Designing a minibinder against a SnoaL-like protein from Hyphomicrobiales

An arginine projects from a loop of this SnoaL-like protein, offering a positive charge between a phenylalanine and a histidine. That loop and the neighboring strands formed the site for a helical minibinder of 71 residues.

Target sequence: MSNANPSVNRYLKDKAMDHIDHALGRPVEPLAPTFRNHFATDATGQQAADFFASPYWEPAGRTGDMAFFAVNEEGRRALSAHLKAIGDPHRPYAVTYEGTTSIVPAKSASAAKYALYLQISDCFCDLRFRDFVGKTRAVLAARSNVYG

Starting binder sequence: QSFFEKYGGLTKEESIEAIEELIKSAELTPEEAFRIKKEFKEAKKSGDYYELGDVLYHVYLLAEEKEEENQ

Backbone model:
Amino acid sequence: MSNANPSVNRYLKDKAMDHIDHALGRPVEPLAPTFRNHFATDATGQQAADFFASPYWEPAGRTGDMAFFAVNEEGRRALSAHLKAIGDPHRPYAVTYEGTTSIVPAKSASAAKYALYLQISDCFCDLRFRDFVGKTRAVLAARSNVYG
Amino acid sequence: QSFFEKYGGLTKEESIEAIEELIKSAELTPEEAFRIKKEFKEAKKSGDYYELGDVLYHVYLLAEEKEEENQ
């Protein structure tokens, strides 16, 4: 499976939202399928009690004193709304280079191209950015409304 | 055999060993391996038992997905 929902490098000041963001892998699109959905914590601790009481979390199993939780659809919607409310600028961009399209989280099409350049140039040390950018197209990727 | 039956009651050190074995055996894609190794490095740095358990669960789920694809 291709990763159509790459992680954003962000931390949220709202701790409840930050925990949801962590559980989902800090996705660029919280409402789309994510590469993870789990959070492990002390089964006897306050955080587990808070998750049990929360409308955003579902219990996902326990082994000994370790309890696992998953974010439900309401939690995904809450994170999505929160990111919009705080003005999180990251969007998924489809960046095409030499016939290959990658989904890159970025604040703009230009930033998406540069982020892909840095990733690729790490593997190909003689590639110049001016040669790369001239062969690159970046457009905002279509949103997915598939929920997992 | 569920995760909870297979990995219940591990120590931190046993969890680290289990994660290393799963990374080695699971045939992860380069992207999956990158993400798991990043999570693992952070969990080892913190030394948090629950963070290590979270990483173990994650790589276990990926390993199960790979086995289903092959069988």
């Amino acid at each position: 499976m291709s990763n159509a929902n790459p992680s954003v490098n962000r931390y949220l000041k709202d701790k409840a939202m930050d925990h949801i963001d962590h559980a989902l892998g800090r996705p660029v699109e919280p409402l789309a399928p994510t590469f993870r959905n789990h959070f492990a914590t002390d089964a006897t601790g306050q955080q587990a009690a808070d998750f049990f009481a929360s409308p955003y979390w579902e219990p996902a199993g326990r082994t000994g004193d370790m309890a696992f939780f998953a974010v439900n659809e309401e939690g995904r919607r809450a994170l999505s709304a929160h990111l919009k409310a705080i003005g999180d600028p990251h969007r998924p961009y489809a960046v095409t280079y030499e016939g290959t399209t990658s989904i890159v989280p970025a604040k703009s099409a230009s930033a998406a191209k540069y982020a892909l350049y840095l990733q690729i140039s790490d593997c190909f040390c003689d590639l110049r950015f001016r040669d790369f950018v001239g062969k690159t197209r970046a457009v905002l990727a279509a949103r997915s409304n598939v929920y997992g | 055999q569920s995760f909870f039956e297979k990995y219940g009651g591990l120590t931190k050190e046993e969890s680290i060993e289990a994660i290393e074995e799963l990374i080695k055996s699971a045939e992860l894609t380069p992207e999956e391996a990158f993400r798991i190794k990043k999570e693992f490095k952070e969990a080892k740095k913190s030394g948090d038992y629950y963070e290590l358990g979270d990483v173990l669960y994650h790589v276990y789920l990926l390993a199960e997905e790979k086995e289903e694809e092959n069988q």

All the structures and binding outcomes here came from computation, and none was measured. Each variant was made from the best design so far and compared with it.

The first variant changed binder tyrosine 57 to aspartate, replacing a helix 4 ring that lay against the target's His38 and Phe68. With this swap, the binder was predicted to hold the target far less firmly. No reliable complex emerged, probably because a short, charged side chain could not cover those two rings.

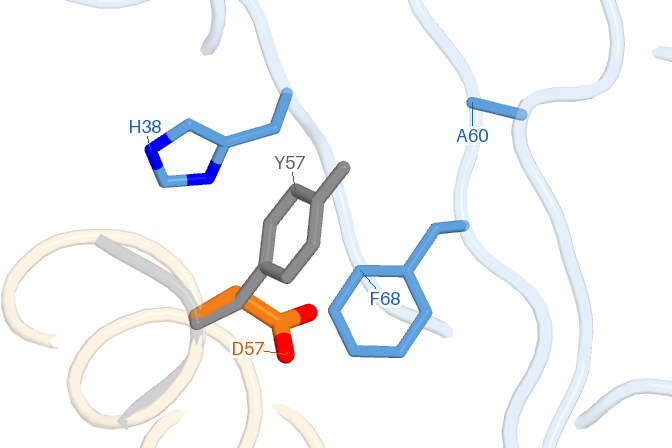
Tyrosine 57 to aspartate, laid onto the earlier pose near target His38 and Phe68, with the old side chain gray, the new one orange and target residues blue. Each close-up shows one of several predicted models, with close polar atoms joined by dashes; a bond that most other predictions lack is treated as absent in the text.

The next variant combined phenylalanine 3 to leucine, in helix 1, with tyrosine 49 to phenylalanine, in helix 4. The old residues touched the target's Phe68 and Met66, respectively. The pair was expected to weaken binding. Phe49 still met target Met66, while Leu3 had no consistent partner. Lost aromatic packing was a plausible cause, though neither swap was tested alone.

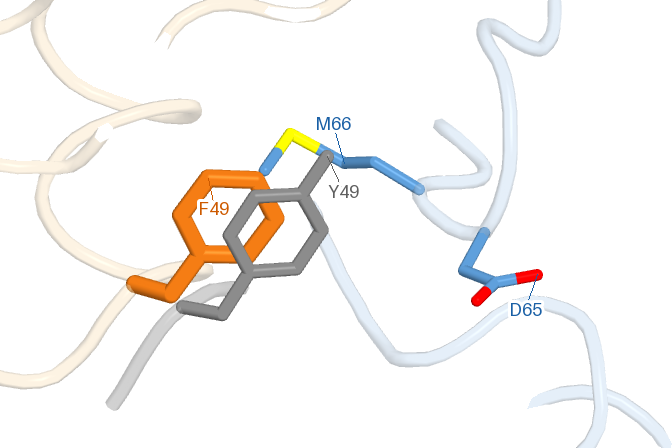
Tyrosine 49 to phenylalanine, beside target Asp65 and Met66.

Changing tyrosine 57 to isoleucine again replaced the ring resting on target His38 and Phe68. The prediction was a binder much less potent at binding the target, with no dependable placement. Since aspartate had also fared badly, the position seemed to need the reach and flat face of a ring, beyond simple hydrophobicity.

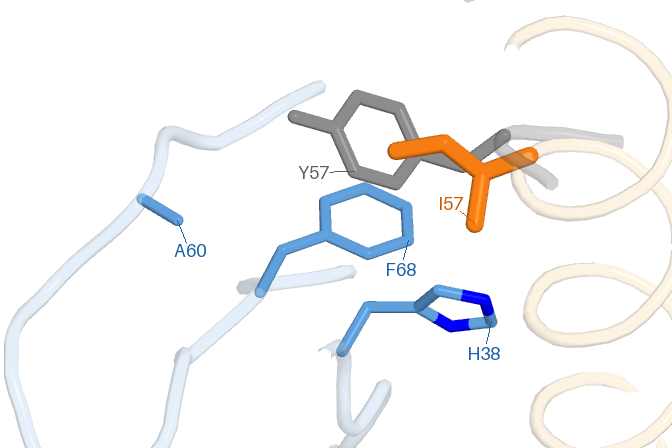
Tyrosine 57 to isoleucine, near target His38, Ala60 and Phe68.

In helix 3, arginine 35 to methionine replaced a residue that hydrogen-bonded to target Ser7 and leaned on target Phe35. Predicted binding was roughly preserved, and the starting design stayed in place. Methionine kept the ring contact and lost the hydrogen bond, while binder Asp54 gained one to target His22. The arginine's charge appeared dispensable.

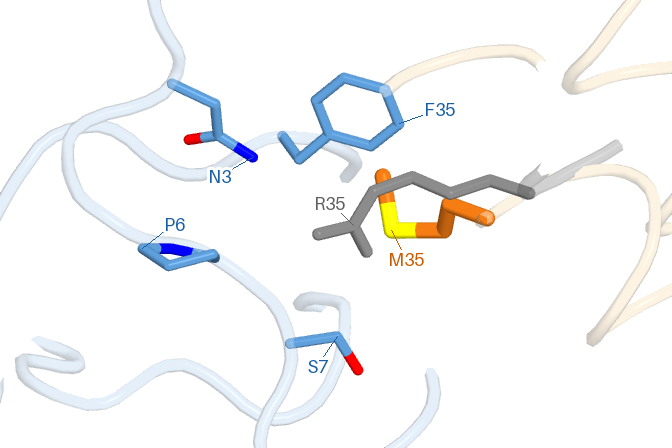
Arginine 35 to methionine, near target Ser7 and Phe35.

Arginine 35 to glutamine put a neutral amide in place of the same contacts with target Ser7 and Phe35. With it, the modelled binder held the target more firmly, and this became the best design so far. Gln35 rested on target Phe35, and binder Asp54 again bonded to target His22. Methionine had done both too, so the contacts did not explain glutamine's advantage.

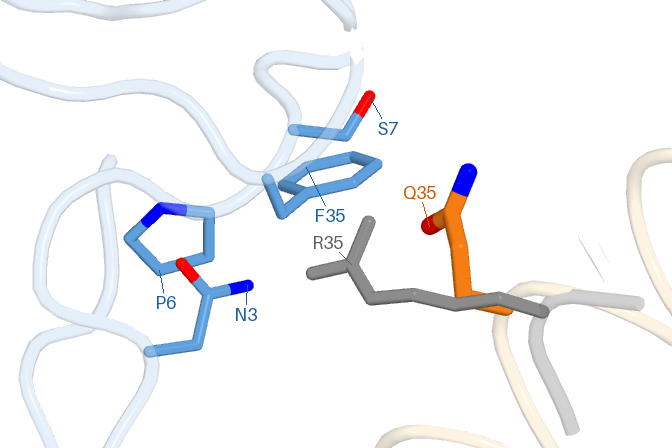
Arginine 35 to glutamine, near target Ser7 and Phe35.

With Gln35 carried forward, histidine 58 to aspartate replaced a helix 4 ring that touched target Phe35, Arg36 and His38. This was expected to weaken binding greatly. Asp58 formed a salt bridge with target Arg36 and a hydrogen bond to target His38, but lost target Phe35. Binder Asp54, one turn away, already used the same polar partners, so the two acids may have repelled each other.

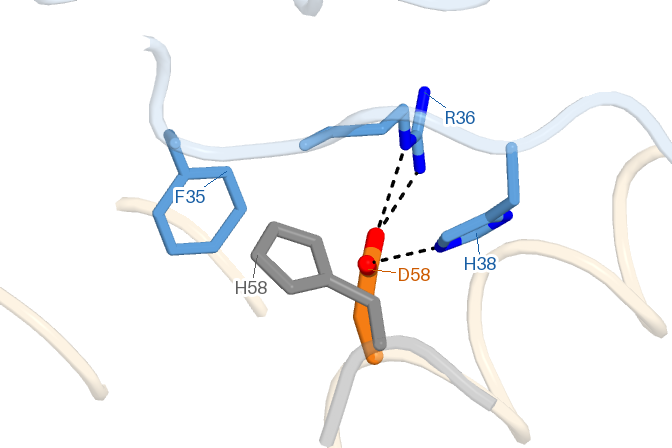
Histidine 58 to aspartate, facing target Phe35, Arg36 and His38.

Another variant paired phenylalanine 34 to arginine with histidine 58 to aspartate. Phe34, in helix 3, lay against target Gln119 and Asp122, and His58 against the target's Arg36 loop. Together they were predicted to leave the binder far less potent. Arg34 only grazed target Gln119, and Asp58 again bridged to target Arg36. The histidine swap had been very costly alone, so the arginine's share was unclear.

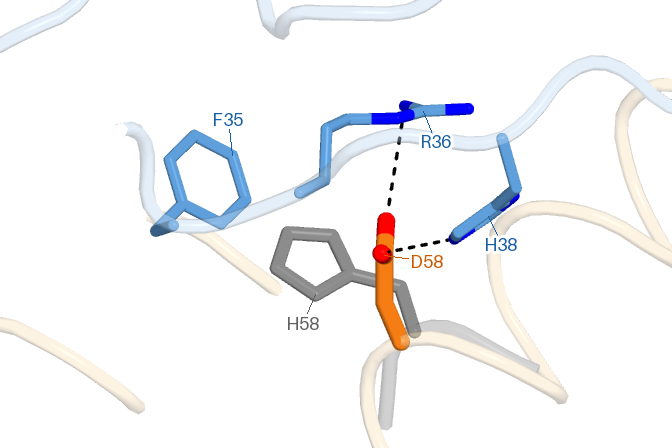
Histidine 58 to aspartate in the paired variant, with target Phe35, Arg36 and His38.

Glycine 53 to alanine and aspartate 54 to alanine came together in helix 4. Gly53 skimmed target Met66 and Phe68. Asp54 made a salt bridge with target Arg36 and hydrogen bonds to target His22, His38 and the Ala40 backbone. Modelled binding was severely impaired. Ala53 pressed on target Met66, while Ala54 offered only a backbone hydrogen bond to target His38. New contacts elsewhere apparently could not make up for the lost polar network.

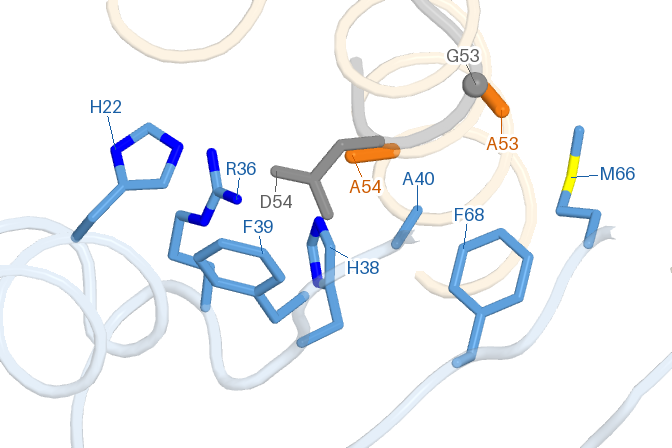
Glycine 53 to alanine and aspartate 54 to alanine, near target Arg36, His38, Ala40 and Met66.

Aspartate 54 to alanine was then combined with valine 55 to isoleucine. Asp54 held that polar network, whereas Val55 had no regular contact with the target. With both swaps, the binder was predicted to hold on far less firmly, and its position was uncertain. Losing the acid with nothing to replace it seemed the likelier cause, although the bulkier isoleucine could also have disturbed the binder's own packing.

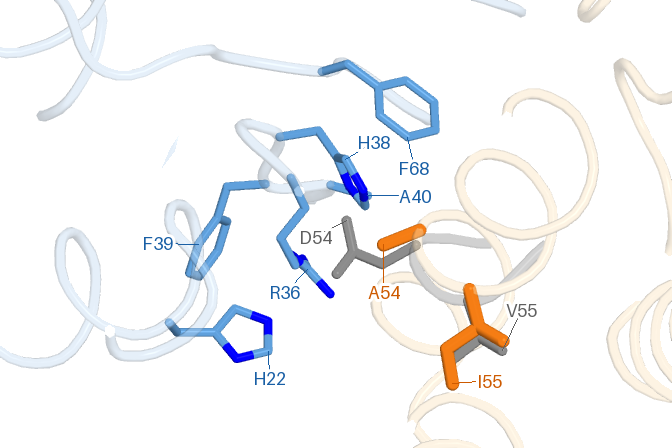
Aspartate 54 to alanine and valine 55 to isoleucine, laid onto the earlier pose near target His22, Arg36 and His38.

Glycine 53 to alanine, on its own, added a methyl group where the helix passed close to target Met66 and Phe68. It was expected to weaken binding. Ala53 did make contact with target Met66, but in so tight a space the methyl may have kept the helix from settling against the target's strands.

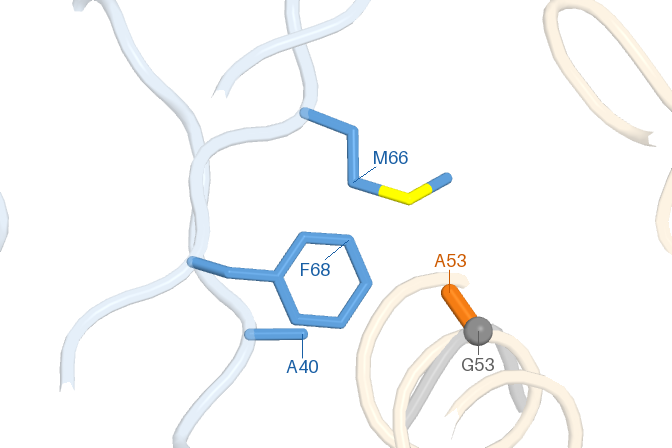
Glycine 53 to alanine, beside target Ala40, Met66 and Phe68.

Phenylalanine 34 to valine came with aspartate 54 to glutamine, replacing the ring on target Gln119 and Asp122 and the acid paired with target Arg36. The computed result was a far less potent binder with no trustworthy pose. Valine covers less surface and glutamine cannot form a salt bridge, so either could have been responsible.

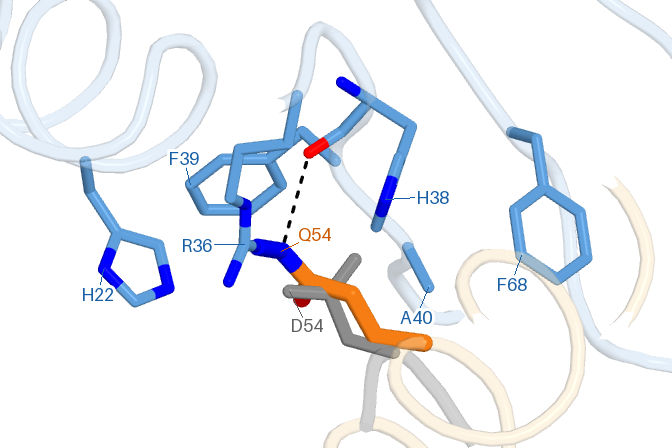
Aspartate 54 to glutamine, near target His22, Arg36, His38 and Ala40.

The following variant joined aspartate 54 to alanine with histidine 58 to aspartate. Both old residues touched target Arg36 and His38. Predicted binding was improved, and this became the best design so far. Ala54 sat against target His38, while Asp58 made a salt bridge with target Arg36 and hydrogen bonds to target His38 and the backbone of target Asn37 and His38. Elsewhere, binder Gly9, Glu31 and Ile36 picked up target Thr63, Ala4 and Phe35, respectively.

In effect, the acid had moved one turn along the helix. Each swap had appeared earlier only in poorer variants, which suggested that the loop suited an acid at one of these positions, but not at both or neither.

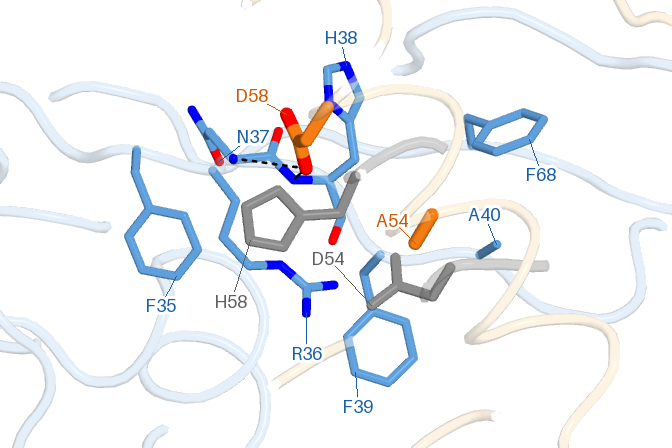
Aspartate 54 to alanine and histidine 58 to aspartate, along target Arg36, Asn37 and His38.

On the design now carrying Gln35, Ala54 and Asp58, glutamate 51 to aspartate shortened a helix 4 acid that hydrogen-bonded to target His22 and bridged to target Arg36. With this swap, the modelled grip was far weaker. Asp51 kept the hydrogen bond but lost the salt bridge, and binder Glu31 left target Ala4. Glutamate's extra carbon was probably needed to reach both partners.

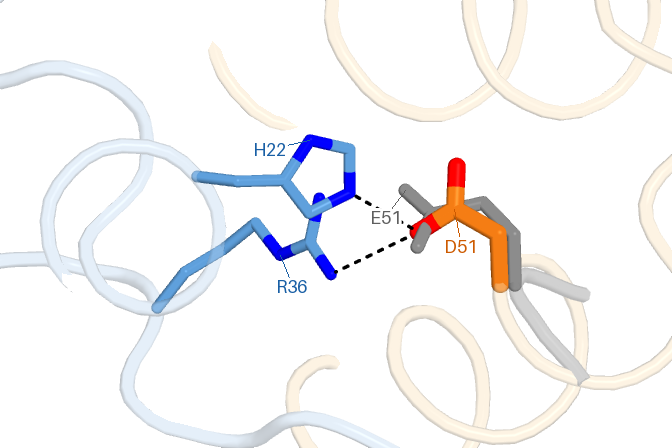
Glutamate 51 to aspartate, with target His22 and Arg36.

Serine 2 to aspartate was paired with phenylalanine 34 to arginine. Ser2, at the binder's N-terminal end, had no lasting target contact, while Phe34 lay on target Gln119. The pair was expected to weaken binding sharply, and no credible complex was obtained. Suspicion fell on the lost ring, but the serine swap was never isolated.

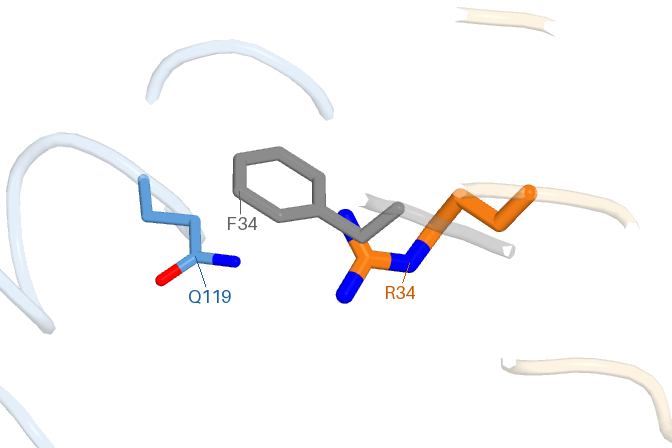
Phenylalanine 34 to arginine, beside target Gln119.

Glycine 53 to alanine was tried again in the newer background, where the glycine still brushed target Met66 and Phe68. It was predicted to make the binder much less potent, this time without a settled pose. The larger penalty suggested that the rearranged interface had even less room for a methyl group.

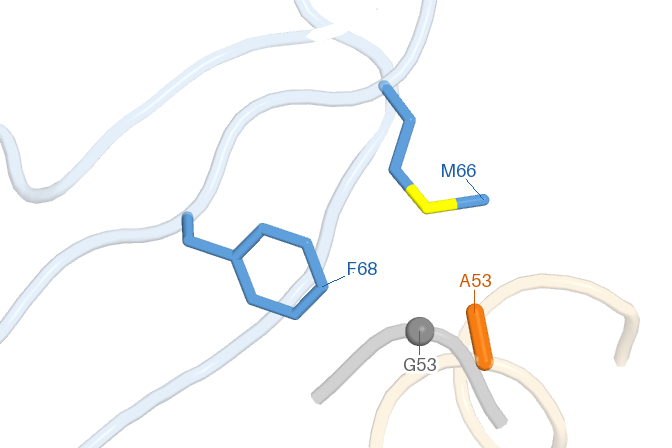
Glycine 53 to alanine, near target Met66 and Phe68.

Phenylalanine 34 to asparagine changed only the ring resting on target Gln119. Computed binding was heavily impaired, and the binder could not be placed reliably. This showed that a swap here could be costly by itself. The ring probably supplied a broad nonpolar surface, and it may also have supported the binder's fold.

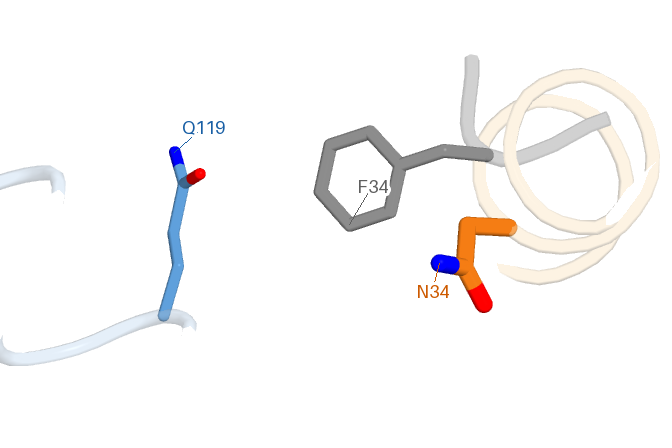
Phenylalanine 34 to asparagine, next to target Gln119.

Glutamate 39 to asparagine replaced a helix 3 acid that lay along target Phe35 and Arg36 and formed a salt bridge with the latter. With it, the binder was predicted to hold the target far less firmly. Shorter and neutral, Asn39 hardly reached either residue. Binder Glu31, Ala54 and Tyr57 also lost contacts, suggesting that the glutamate had helped position the wider interface.

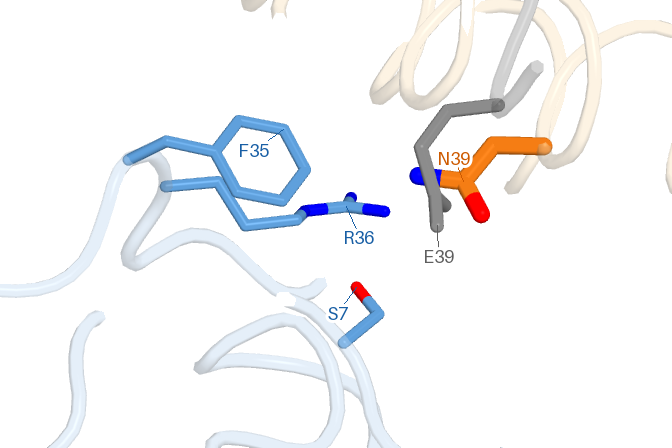
Glutamate 39 to asparagine, near target Phe35 and Arg36.

Phenylalanine 34 to arginine was also combined with glycine 53 to alanine, altering the residues beside target Gln119 and beside target Met66 and Phe68. This was expected to weaken binding greatly, and it gave no convincing pose. The alanine alone had done as much, so little could be inferred about the arginine.

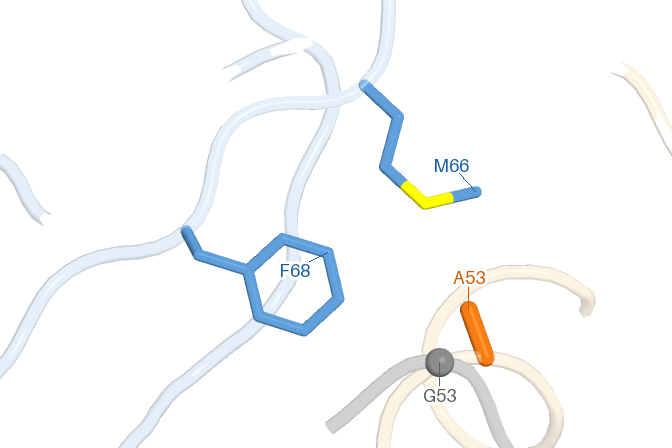
Glycine 53 to alanine in the paired variant, near target Met66 and Phe68.

Glutamine 35 to lysine put a positive charge where the amide rested on target Phe35. The prediction was a far less potent binder. Lys35 kept that contact, but binder Gly9 and Glu31 lost theirs, and binder Glu51 lost its salt bridge to target Arg36. Charge alone was a doubtful explanation, since arginine and methionine had performed alike here in the starting design.

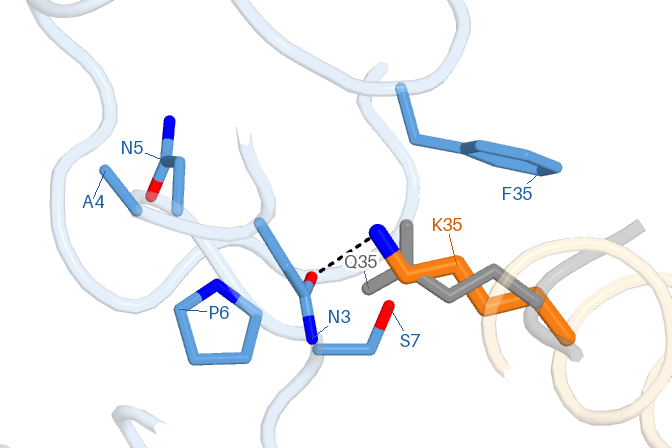
Glutamine 35 to lysine, near target Ala4, Ser7 and Phe35.

The best design overall therefore carried arginine 35 to glutamine, aspartate 54 to alanine and histidine 58 to aspartate. It was predicted to bind far better than the start, with a confidently modelled interface.

Final binder sequence: QSFFEKYGGLTKEESIEAIEELIKSAELTPEEAFQIKKEFKEAKKSGDYYELGAVLYDVYLLAEEKEEENQ

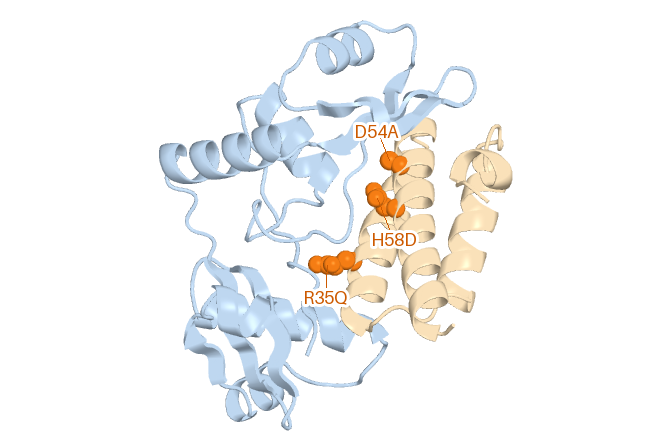
The whole final complex, with the target pale blue, the binder pale orange and the side chains that differ from the start as orange spheres.

For this target, the predictions favored surrounding its Arg36 with well-placed acids: full-length glutamates at binder positions 39 and 51, and an aspartate at 58 that also bonded to the target loop's backbone. That aspartate paid off only alongside alanine at 54. Having acids at both 54 and 58, or at neither, was something to avoid.

Around those charges, the predictions favored binder Tyr57 across target His38 and Phe68, binder Phe34 against target Gln119, and a neutral glutamine at 35 on target Phe35. Binder Phe3, Phe4, Tyr49 and Tyr50 covered the target's strands, though their individual contributions were not tested. Position 53 did best as glycine. The other changes to avoid were replacing the rings at 34 or 57 with nonaromatic side chains, shortening or neutralizing the glutamates, and putting lysine at 35.